The target is a YdhG-like domain-containing protein.

Target sequence: MATTFADVDEYIAALPEDVRPLLEGIRRSVRTVVPDVGETISYAMPTFLLDGQPLLHVAAWKKHIGVYPLPAMDDDLARDVEPFRGAKDTMRLPLDAVPYELFERVLAAMLQQRRAGVG

Starting nanobody, numbered sequentially along the chain: QLQLVESGGGLVQAGGSLRLSCTASGFASVMGWFRQGPGKEREFVASIIVYYGFAYYADSVKGRFTISRDNAKNTLYLQMNSLKSEDTAVYYCAAVGSEDGIPLLLPDNYDYWGKGTRVTVSS

The predicted pose of the binder on its target:
């Protein structure tokens, strides 16, 4: 039977026990870089909101956590992200070695892009 | 390539129920249902992330439709209850073969499509 979620806490609770802390770590990284970030579920995925607008989505898969969409990135960041790229502006965070610091650099780029577009 | 075969469409009275089926010939990471009503764009109905069984529904069907999957039969179901005339459409099964990108609301994100099954809701 299919499962739906009201919030990110319910989503995480439905993951395997060894995956839950990885998703919590990603959630913590998001809150560290974007302290005022909101949360919801969209598309059956945790969705993080800046000023009420989606900043990124994350989803657990069999062997990775997907991040969508990737922002515009400078050459150094893009190079570092390249081994983790999937198709369609996706970053794949492997469950066996989640690159939290790199993900936080990507989050900073997302935030910068959003603020430049406003400003 | 992955093939999707829908069945279960038909004519039903408003307030009635119908169950659609979609059998897949191989692996999909996401399966879902879209529909296209007369003179309208194809719209998202529901999807399921196959590995975890996590589902998402369009607001217009939430509480009335239930997506589910039988892994042994590789078959996706859409149980449609409390049908309304505005549910009249051709219903398409769709699937994603990879775990990249947001797979979910836009038809362009789905790699494989069935031929559709017609549902007509009469008053």
């Amino acid at each position: 039977m299919a499962t739906t979620f009201a919030d990110v806490d319910e989503y995480i609770a439905a993951l395997p026990e060894d995956v839950r802390p990885l998703l919590e770590g990603i959630r913590r990284s998001v809150r560290t870089v974007v302290p005022d970030v909101g949360e919801t579920i969209s598309y059956a995925m945790p969705t993080f909101l800046l000023d009420g607008q989606p900043l990124l989505h994350v989803a657990a898969w069999k062997k990775h956590i997907g991040v969508y969409p990737l922002p515009a990135m400078d050459d150094d960041l893009a190079r570092d992200v390249e081994p983790f790229r999937g198709a369609k502006d996706t970053m794949r965070l492997p469950l066996d070695a989640v690159p939290y610091e790199l993900f936080e650099r990507v989050l900073a780029a997302m935030l910068q892009q959003r603020r430049a577009g406003v400003g | 390539q992955l093939q999707l075969v829908e069945s279960g469409g038909g004519l039903v009275q408003a307030g009635g129920s119908l169950r659609l089926s979609c059998t897949a010939s191989g692996f999909a990471s996401v399966m879902g249902w879209f529909r296209q009503g007369p003179g309208k764009e194809r719209e998202f109905v529901a999807s399921i992330i196959v590995y975890y069984g996590f589902a998402y529904y369009a607001d217009s069907v939430k509480g009335r439709f239930t997506i589910s999957r039988d892994n042994a039969k590789n078959t996706l179901y859409l149980q449609m209850n409390s049908l309304k005339s505005e549910d009249t459409a051709v219903y398409y099964c769709a699937a994603v073969g990879s775990e990249d990108g947001i797979p979910l609301l836009l038809p362009d994100n789905y790699d494989y499509w069935g031929k559709g099954t017609r549902v007509t809701v009469s008053s």

All structures and binding effects here are computed predictions, and experiments might show something different.

The first mutant carries Phe54→Thr in the binder's CDR2 loop, where the phenylalanine nestles among the target's Phe5, Tyr11, Ala14 and Leu15. In the model, this mutation appears to compromise binding severely. No reliable bound arrangement emerges, probably because a small, polar threonine cannot cover the hydrophobic patch that the ring occupies. The starting design remains the parent sequence, on which the next mutant is built.

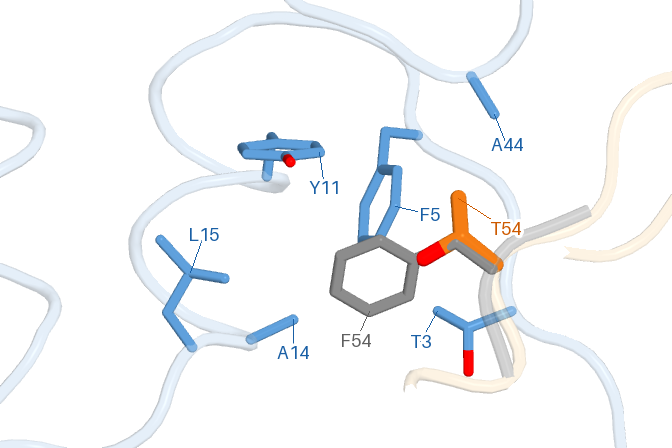
Phe54→Thr overlaid on the parent's pose near target Phe5, Tyr11, Ala14 and Leu15, with the old side chain gray, the new one orange and target residues blue. The close-ups each come from a single predicted structure, whose polar contacts are dashed; the text goes by what most predictions agree on, which may be fewer bonds.

Leu104→Arg changes a CDR3 residue that rests against the target's Tyr43 and Met45. With this mutation, the complex is predicted to form less readily. The arginine gives up both contacts and lies near the target's Lys88, while the binder's Glu99 loses its contact with target Trp61. Lost hydrophobic packing and repulsion between positive charges are the likely costs, and the leucine stays.

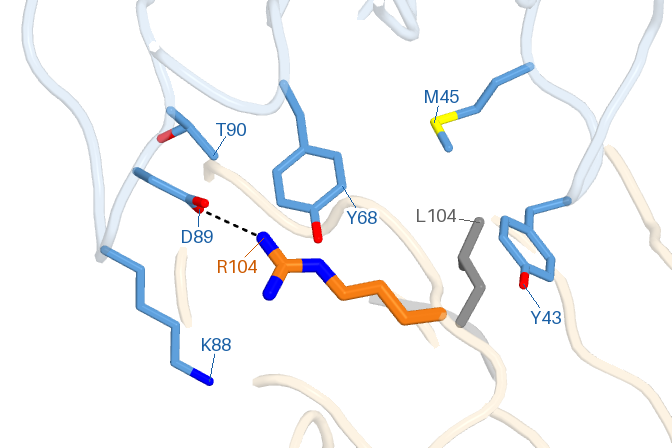
Leu104→Arg, with target Tyr43, Met45 and Lys88.

Leu104→Trp replaces the same leucine, beside target Tyr43 and Met45, with a large aromatic residue. The binder is now expected to bind more tightly. Tryptophan keeps both contacts and also reaches the target's Trp61. Elsewhere, binder Ile102 gains contact with target Met45, and binder Tyr56 loses target Ala44. The broader ring plausibly buries more of this hydrophobic surface. Trp104 joins the parent sequence.

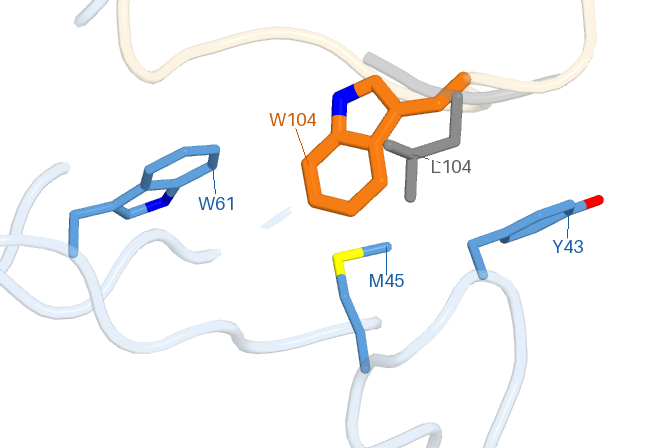
Leu104→Trp, with target Tyr43, Met45 and Trp61.

Glu99→Leu alters a CDR3 glutamate that lies against the target's Trp61 and His64 and hydrogen-bonds through its backbone to target His64 and Tyr68. In silico, affinity falls far below that of the parent sequence. Leucine only grazes Trp61 and His64, the hydrogen bonds disappear, and binder Ser29 also loses touch with Trp61. A branched, nonpolar side chain may fit poorly enough here to displace the backbone. Glu99 is retained.

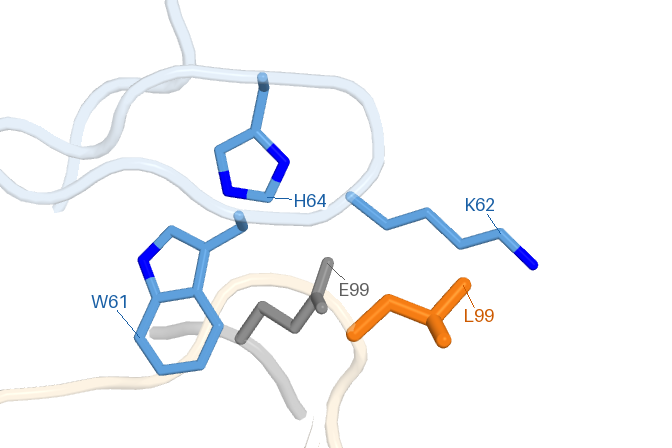
Glu99→Leu, with target Trp61, Lys62 and His64.

The next mutant combines Tyr51→Arg, Tyr52→Asp, Gly53→Asn and Leu105→Phe. In the parent sequence, Tyr51 touches target Lys62, Gly53 shares a backbone hydrogen bond with target Thr3, and Leu105 meets target Tyr43. Tyr52 sits among the target's Leu15, Pro16, Ala60 and Trp61 and hydrogen-bonds to the Trp61 backbone. Together, the mutations appear to weaken predicted binding greatly, and none is kept. The model finds no dependable complex. Placing a charge in the largely nonpolar site of Tyr52 is a plausible cause, though the four effects cannot be separated.

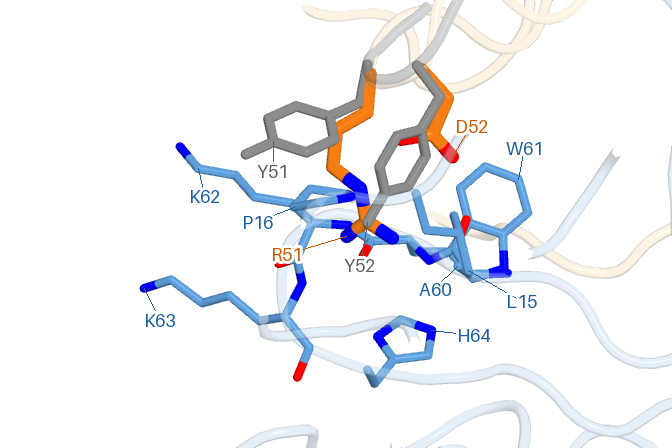
Tyr52→Asp and Tyr51→Arg overlaid on the parent's pose, with target Leu15, Pro16, Trp61 and Lys62.

Ser29→Glu lengthens a CDR1 residue that touches the target's Trp61. If the binder takes this mutation, its complex is expected to form less readily. Glutamate still touches Trp61, and binder Tyr56 regains target Ala44, so the contacts do not explain the decline. The serine stays.

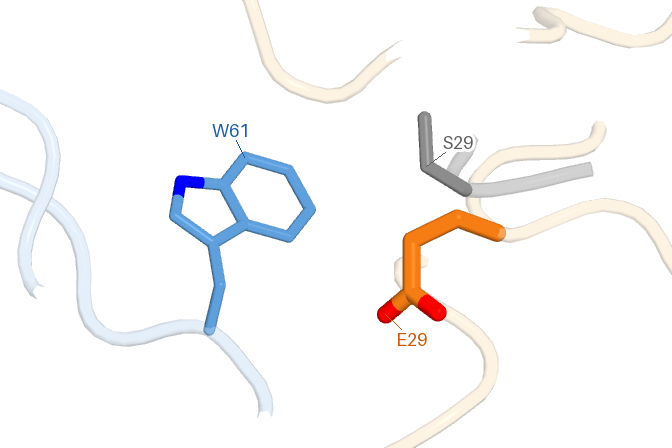
Ser29→Glu beside target Trp61.

Ile102→Phe puts a ring where the CDR3 isoleucine meets the target's Met45, His57 and Tyr68. This mutant is expected to bind about as tightly as the parent sequence. Phenylalanine keeps those partners and adds target Tyr43, but binder Trp104 loses Tyr43 and binder Ser29 loses target Trp61. The gain and the losses may simply cancel. Ile102 remains.

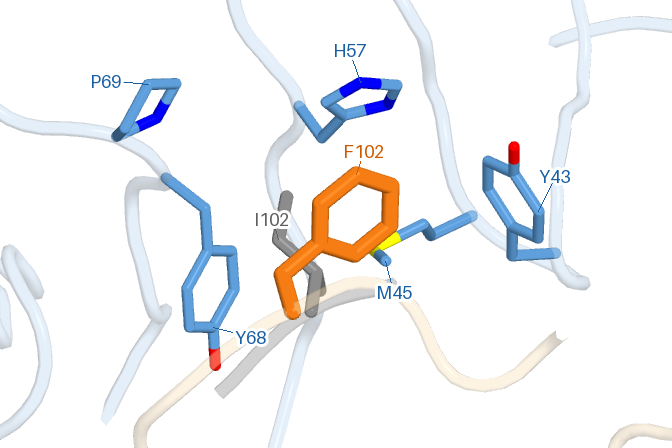
Ile102→Phe, with target Tyr43, Met45, His57 and Tyr68.

Glu99→Met returns to the glutamate that contacts target Trp61 and His64 and makes backbone hydrogen bonds to target His64 and Tyr68. Computed affinity declines relative to the parent sequence. Methionine preserves the packing and the bond to Tyr68, but the bond to His64 is lost, as is the contact between binder Trp104 and target Met45. Its unbranched chain may mimic glutamate better than leucine does, which would explain the smaller penalty. Glutamate is again kept.

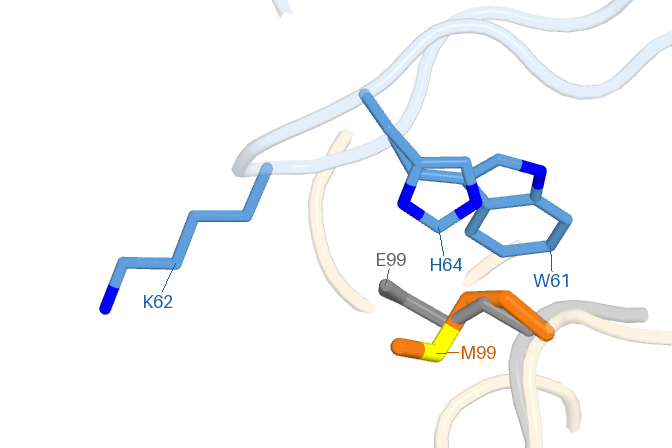
Glu99→Met, with target Trp61, Lys62 and His64.

Ser29→Asn, Ile48→Thr, Tyr51→Phe and Gly53→Ala are made together. The first three original residues touch target Trp61, Ala2 and Lys62, respectively, and Gly53 pairs with the backbone of target Thr3. In the model, this set appears to damage binding badly, and it is dropped. The binder cannot be placed with confidence. Several modest changes may add up to unsettle CDR2, but no single one can be blamed.

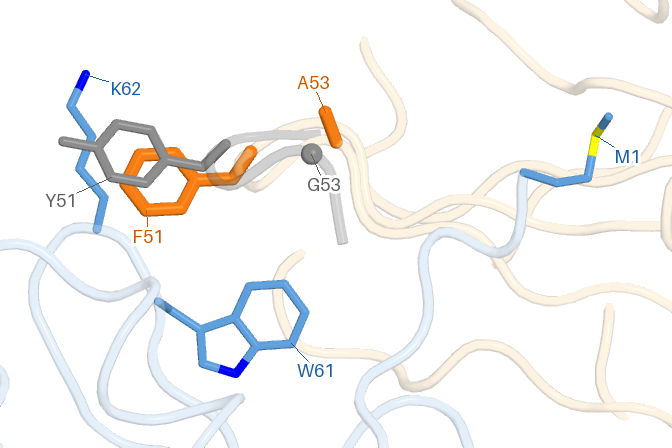
Tyr51→Phe and Gly53→Ala, with target Met1, Trp61 and Lys62.

Ala55→Leu enlarges a CDR2 residue that touches the target's Ala2 and pairs with the backbone of its Thr3. The complex is predicted to form about as readily as before. The leucine's backbone bonds to target Thr4 instead, and binder Gly53 also lets go of Thr3. Binder Ile49 loses target Trp61, while binder Tyr56 trades target Tyr43 for Ala44. The target's N-terminal segment seems to accommodate the bulk through a rearrangement that brings no net benefit, and Ala55 stays.

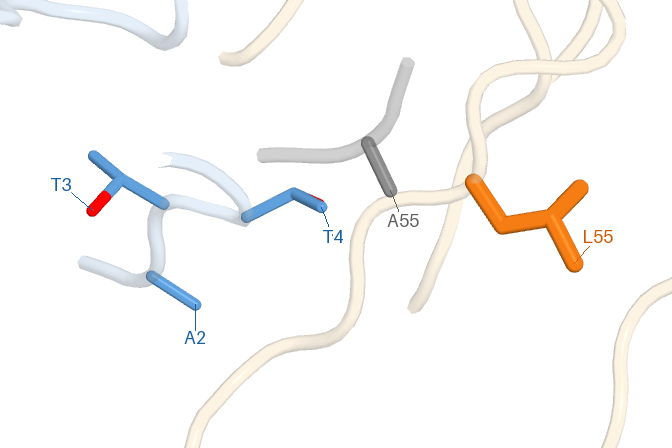
Ala55→Leu, with target Ala2, Thr3 and Thr4.

Another mutant joins Tyr51→Phe, Tyr52→Phe, Ala55→Ile and Asp100→Lys. Tyr51 contacts target Lys62, Tyr52 occupies the site between target Leu15 and Trp61, and Ala55 lies along target Ala2 and Thr3. Asp100 rests on the target's Gly86, Ala87 and Thr90, hydrogen-bonds to the Ala87 backbone and forms a salt bridge with target Arg92. With these mutations, the binder is expected to bind much less tightly, and no trustworthy pose is found. Turning a salt bridge into a repulsion could contribute, as could removing the Tyr52 hydroxyl, but neither is tested alone. The parent sequence is unchanged.

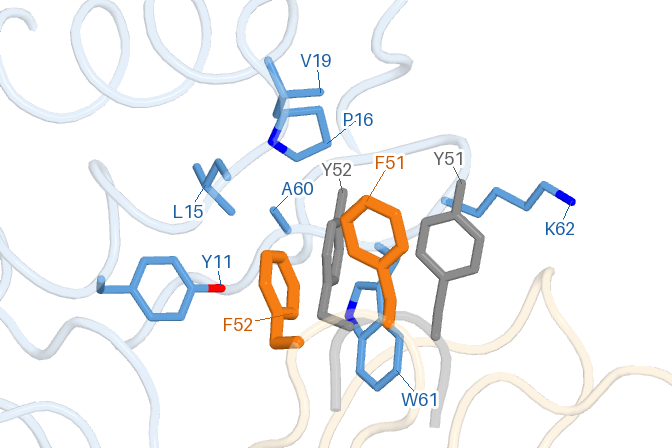
Tyr52→Phe and Tyr51→Phe, with target Leu15, Pro16, Ala60, Trp61 and Lys62.

Phe54→Glu puts an acid in place of the ring that contacts target Phe5, Tyr11, Ala14 and Leu15. In silico, affinity drops steeply, and the model settles on no convincing complex. As with threonine, the likely problem is lost hydrophobic packing, here compounded by the cost of burying a charge. Phe54 is retained.

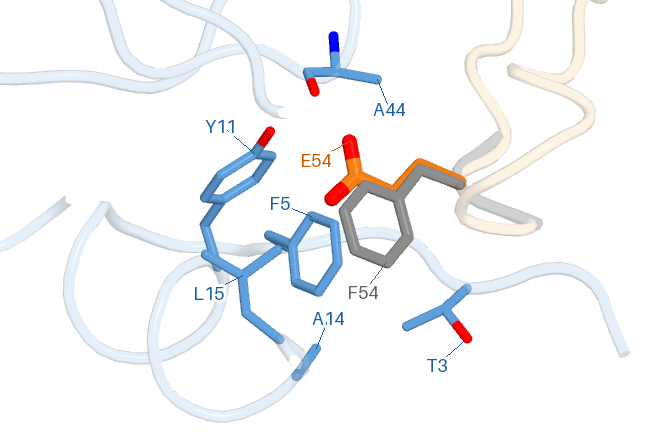
Phe54→Glu overlaid on the parent's pose, with target Phe5, Tyr11, Ala14 and Leu15.

Trp104→Phe shrinks the aromatic side chain that spans target Tyr43, Met45 and Trp61. In the prediction, this mutation appears to be neutral. Phenylalanine touches only Trp61, and binder Ser29 loses its contact with that residue. A smaller ring seems sufficient, which suggests that not every contact of the tryptophan adds much. The parent sequence keeps Trp104.

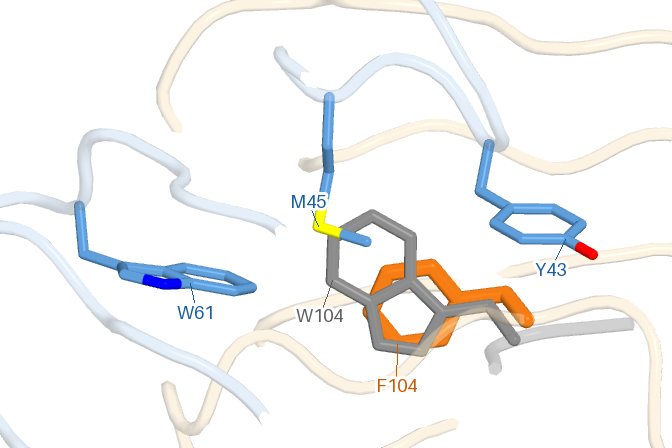
Trp104→Phe, with target Tyr43, Met45 and Trp61.

Val96→Thr swaps a methyl group for a hydroxyl near the base of CDR3, where the valine has no persistent contact with the target. After this mutation, the complex is predicted to form more readily. Threonine makes no lasting contact either, while binder Ser29 loses target Trp61 and binder Trp104 loses target Tyr43. The contacts do not account for the gain, although an effect on loop shape is possible. Thr96 is carried forward alongside Trp104.

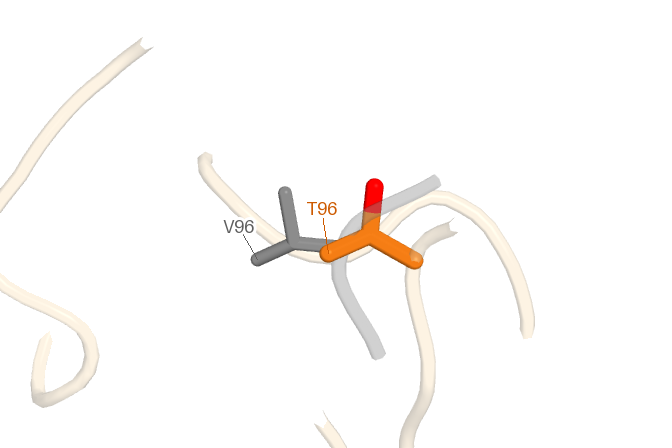
Val96→Thr, with no target residue near enough to be drawn.

Tyr51→Phe, Tyr52→His, Gly53→Ala and Asn109→Trp come next. Tyr51 touches target Lys62, Tyr52 lies among target Leu15, Pro16, Ala60 and Trp61, and Gly53 and Asn109 hydrogen-bond to target Thr3 and Lys88, respectively. This mutant is expected to bind far less tightly and is set aside. His52 loses the tyrosine's packing and its bond to Trp61, bonding to the Ala60 backbone instead, and Trp109 leans on Lys88 without a hydrogen bond. Phe51 keeps Lys62 and adds Trp61, Ala53 keeps its backbone pairing, and binder Gly101 gains a bond to target Thr90. The losses at position 52 look the most costly, though the combination cannot prove it.

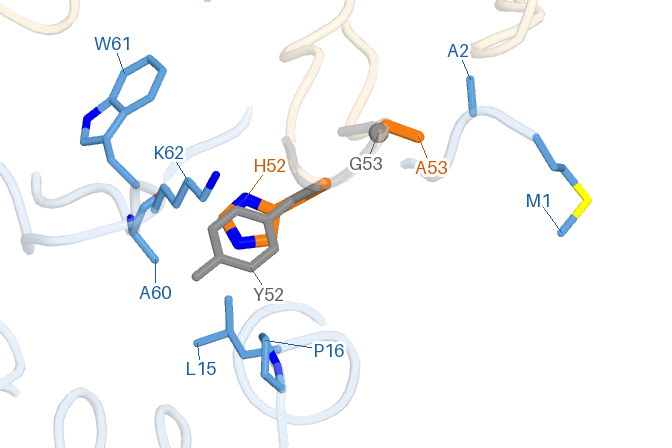
Tyr52→His and Gly53→Ala, with target Ala2, Leu15, Pro16, Ala60 and Trp61.

Tyr56→Asp, Gly101→Asn, Trp104→Leu and Leu105→Asp span the end of CDR2 and the middle of CDR3. Tyr56 and Leu105 both touch target Tyr43, Gly101 brushes target Lys88, and Trp104 now rests on target Trp61. Computed affinity improves over the parent sequence. Asp56, Leu104 and Asp105 all contact Tyr43, Asn101 still only brushes Lys88, and binder Ile102 loses target His57. The added negative charge might suit a site that includes target Lys88 and Arg92, but neither new aspartate forms a salt bridge, so the contacts leave the gain unexplained. All four mutations enter the parent sequence, with none credited individually.

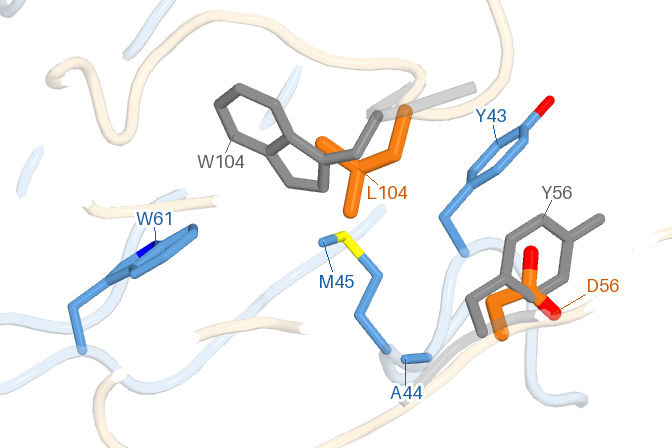
Tyr56→Asp and Trp104→Leu, with target Tyr43, Ala44, Met45 and Trp61.

Val30→Met, Tyr52→Leu, Phe54→Trp and Pro103→Lys involve all three CDRs. Val30 touches target Trp61 and Pro103 touches target Tyr43, while Tyr52 and Phe54 fill neighboring sites around target Leu15. In the model, the combination appears to compromise binding heavily, leaving no credible bound structure. Reshaping both aromatic residues at once may spoil their fit, although the other two mutations could also matter. None is adopted.

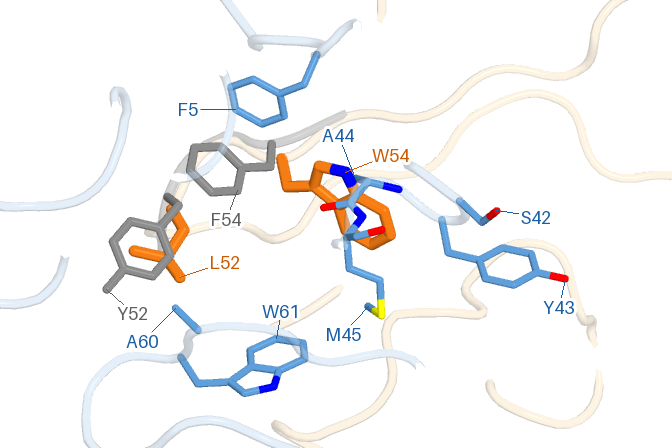
Tyr52→Leu and Phe54→Trp overlaid on the parent's pose, with target Phe5, Tyr43, Ala60 and Trp61.

The best design overall differs from the start by Tyr56→Asp, Val96→Thr, Gly101→Asn and Leu105→Asp, with position 104 back at leucine. Its predicted binding is far better than that of the starting nanobody, and its interface is modelled with confidence.

Final sequence: QLQLVESGGGLVQAGGSLRLSCTASGFASVMGWFRQGPGKEREFVASIIVYYGFADYADSVKGRFTISRDNAKNTLYLQMNSLKSEDTAVYYCAATGSEDNIPLDLPDNYDYWGKGTRVTVSS

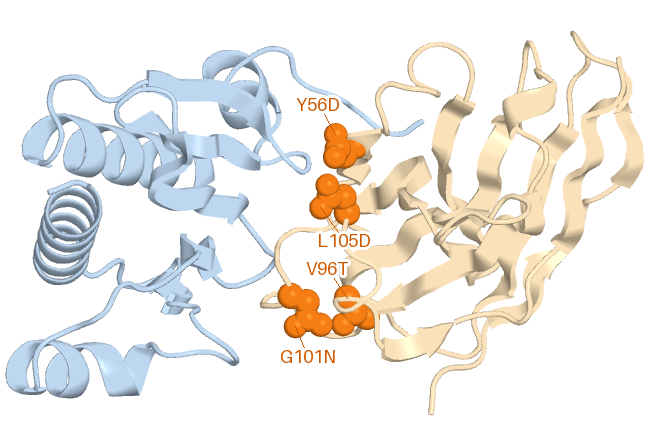
The final complex, with the target pale blue, the binder pale orange and side chains that differ from the start shown as orange spheres.

For this target, the predictions favor a binder that pairs aromatic packing from CDR2 with acidic residues in CDR3. Phe54 covers the target's Phe5, Tyr11, Ala14 and Leu15, and small polar or acidic replacements should be avoided. Tyr52 supplies both packing and a hydrogen bond at target Trp61, while the backbones of Gly53 and Ala55 pair with target Thr3. Glu99, beside target Trp61 and His64, is preferred to methionine and strongly preferred to leucine. In the best design, both it and Asp100 form salt bridges with target Arg92. Tyr52 and Asp100 look worth preserving, although they are only ever mutated in combination.

Along the target's Tyr43 and Met45, the predictions allow more freedom. Binder position 102 accepts isoleucine or phenylalanine. Position 104 favors a hydrophobic residue over arginine: an aromatic ring does best as a single change, yet leucine serves in the company of Asp56, Asn101 and Asp105. Threonine is favored at position 96 despite making no steady contact. Every mutant that introduces an arginine or lysine fares worse, as does every one that changes several residues in the stretch from 51 to 55, so both moves call for caution.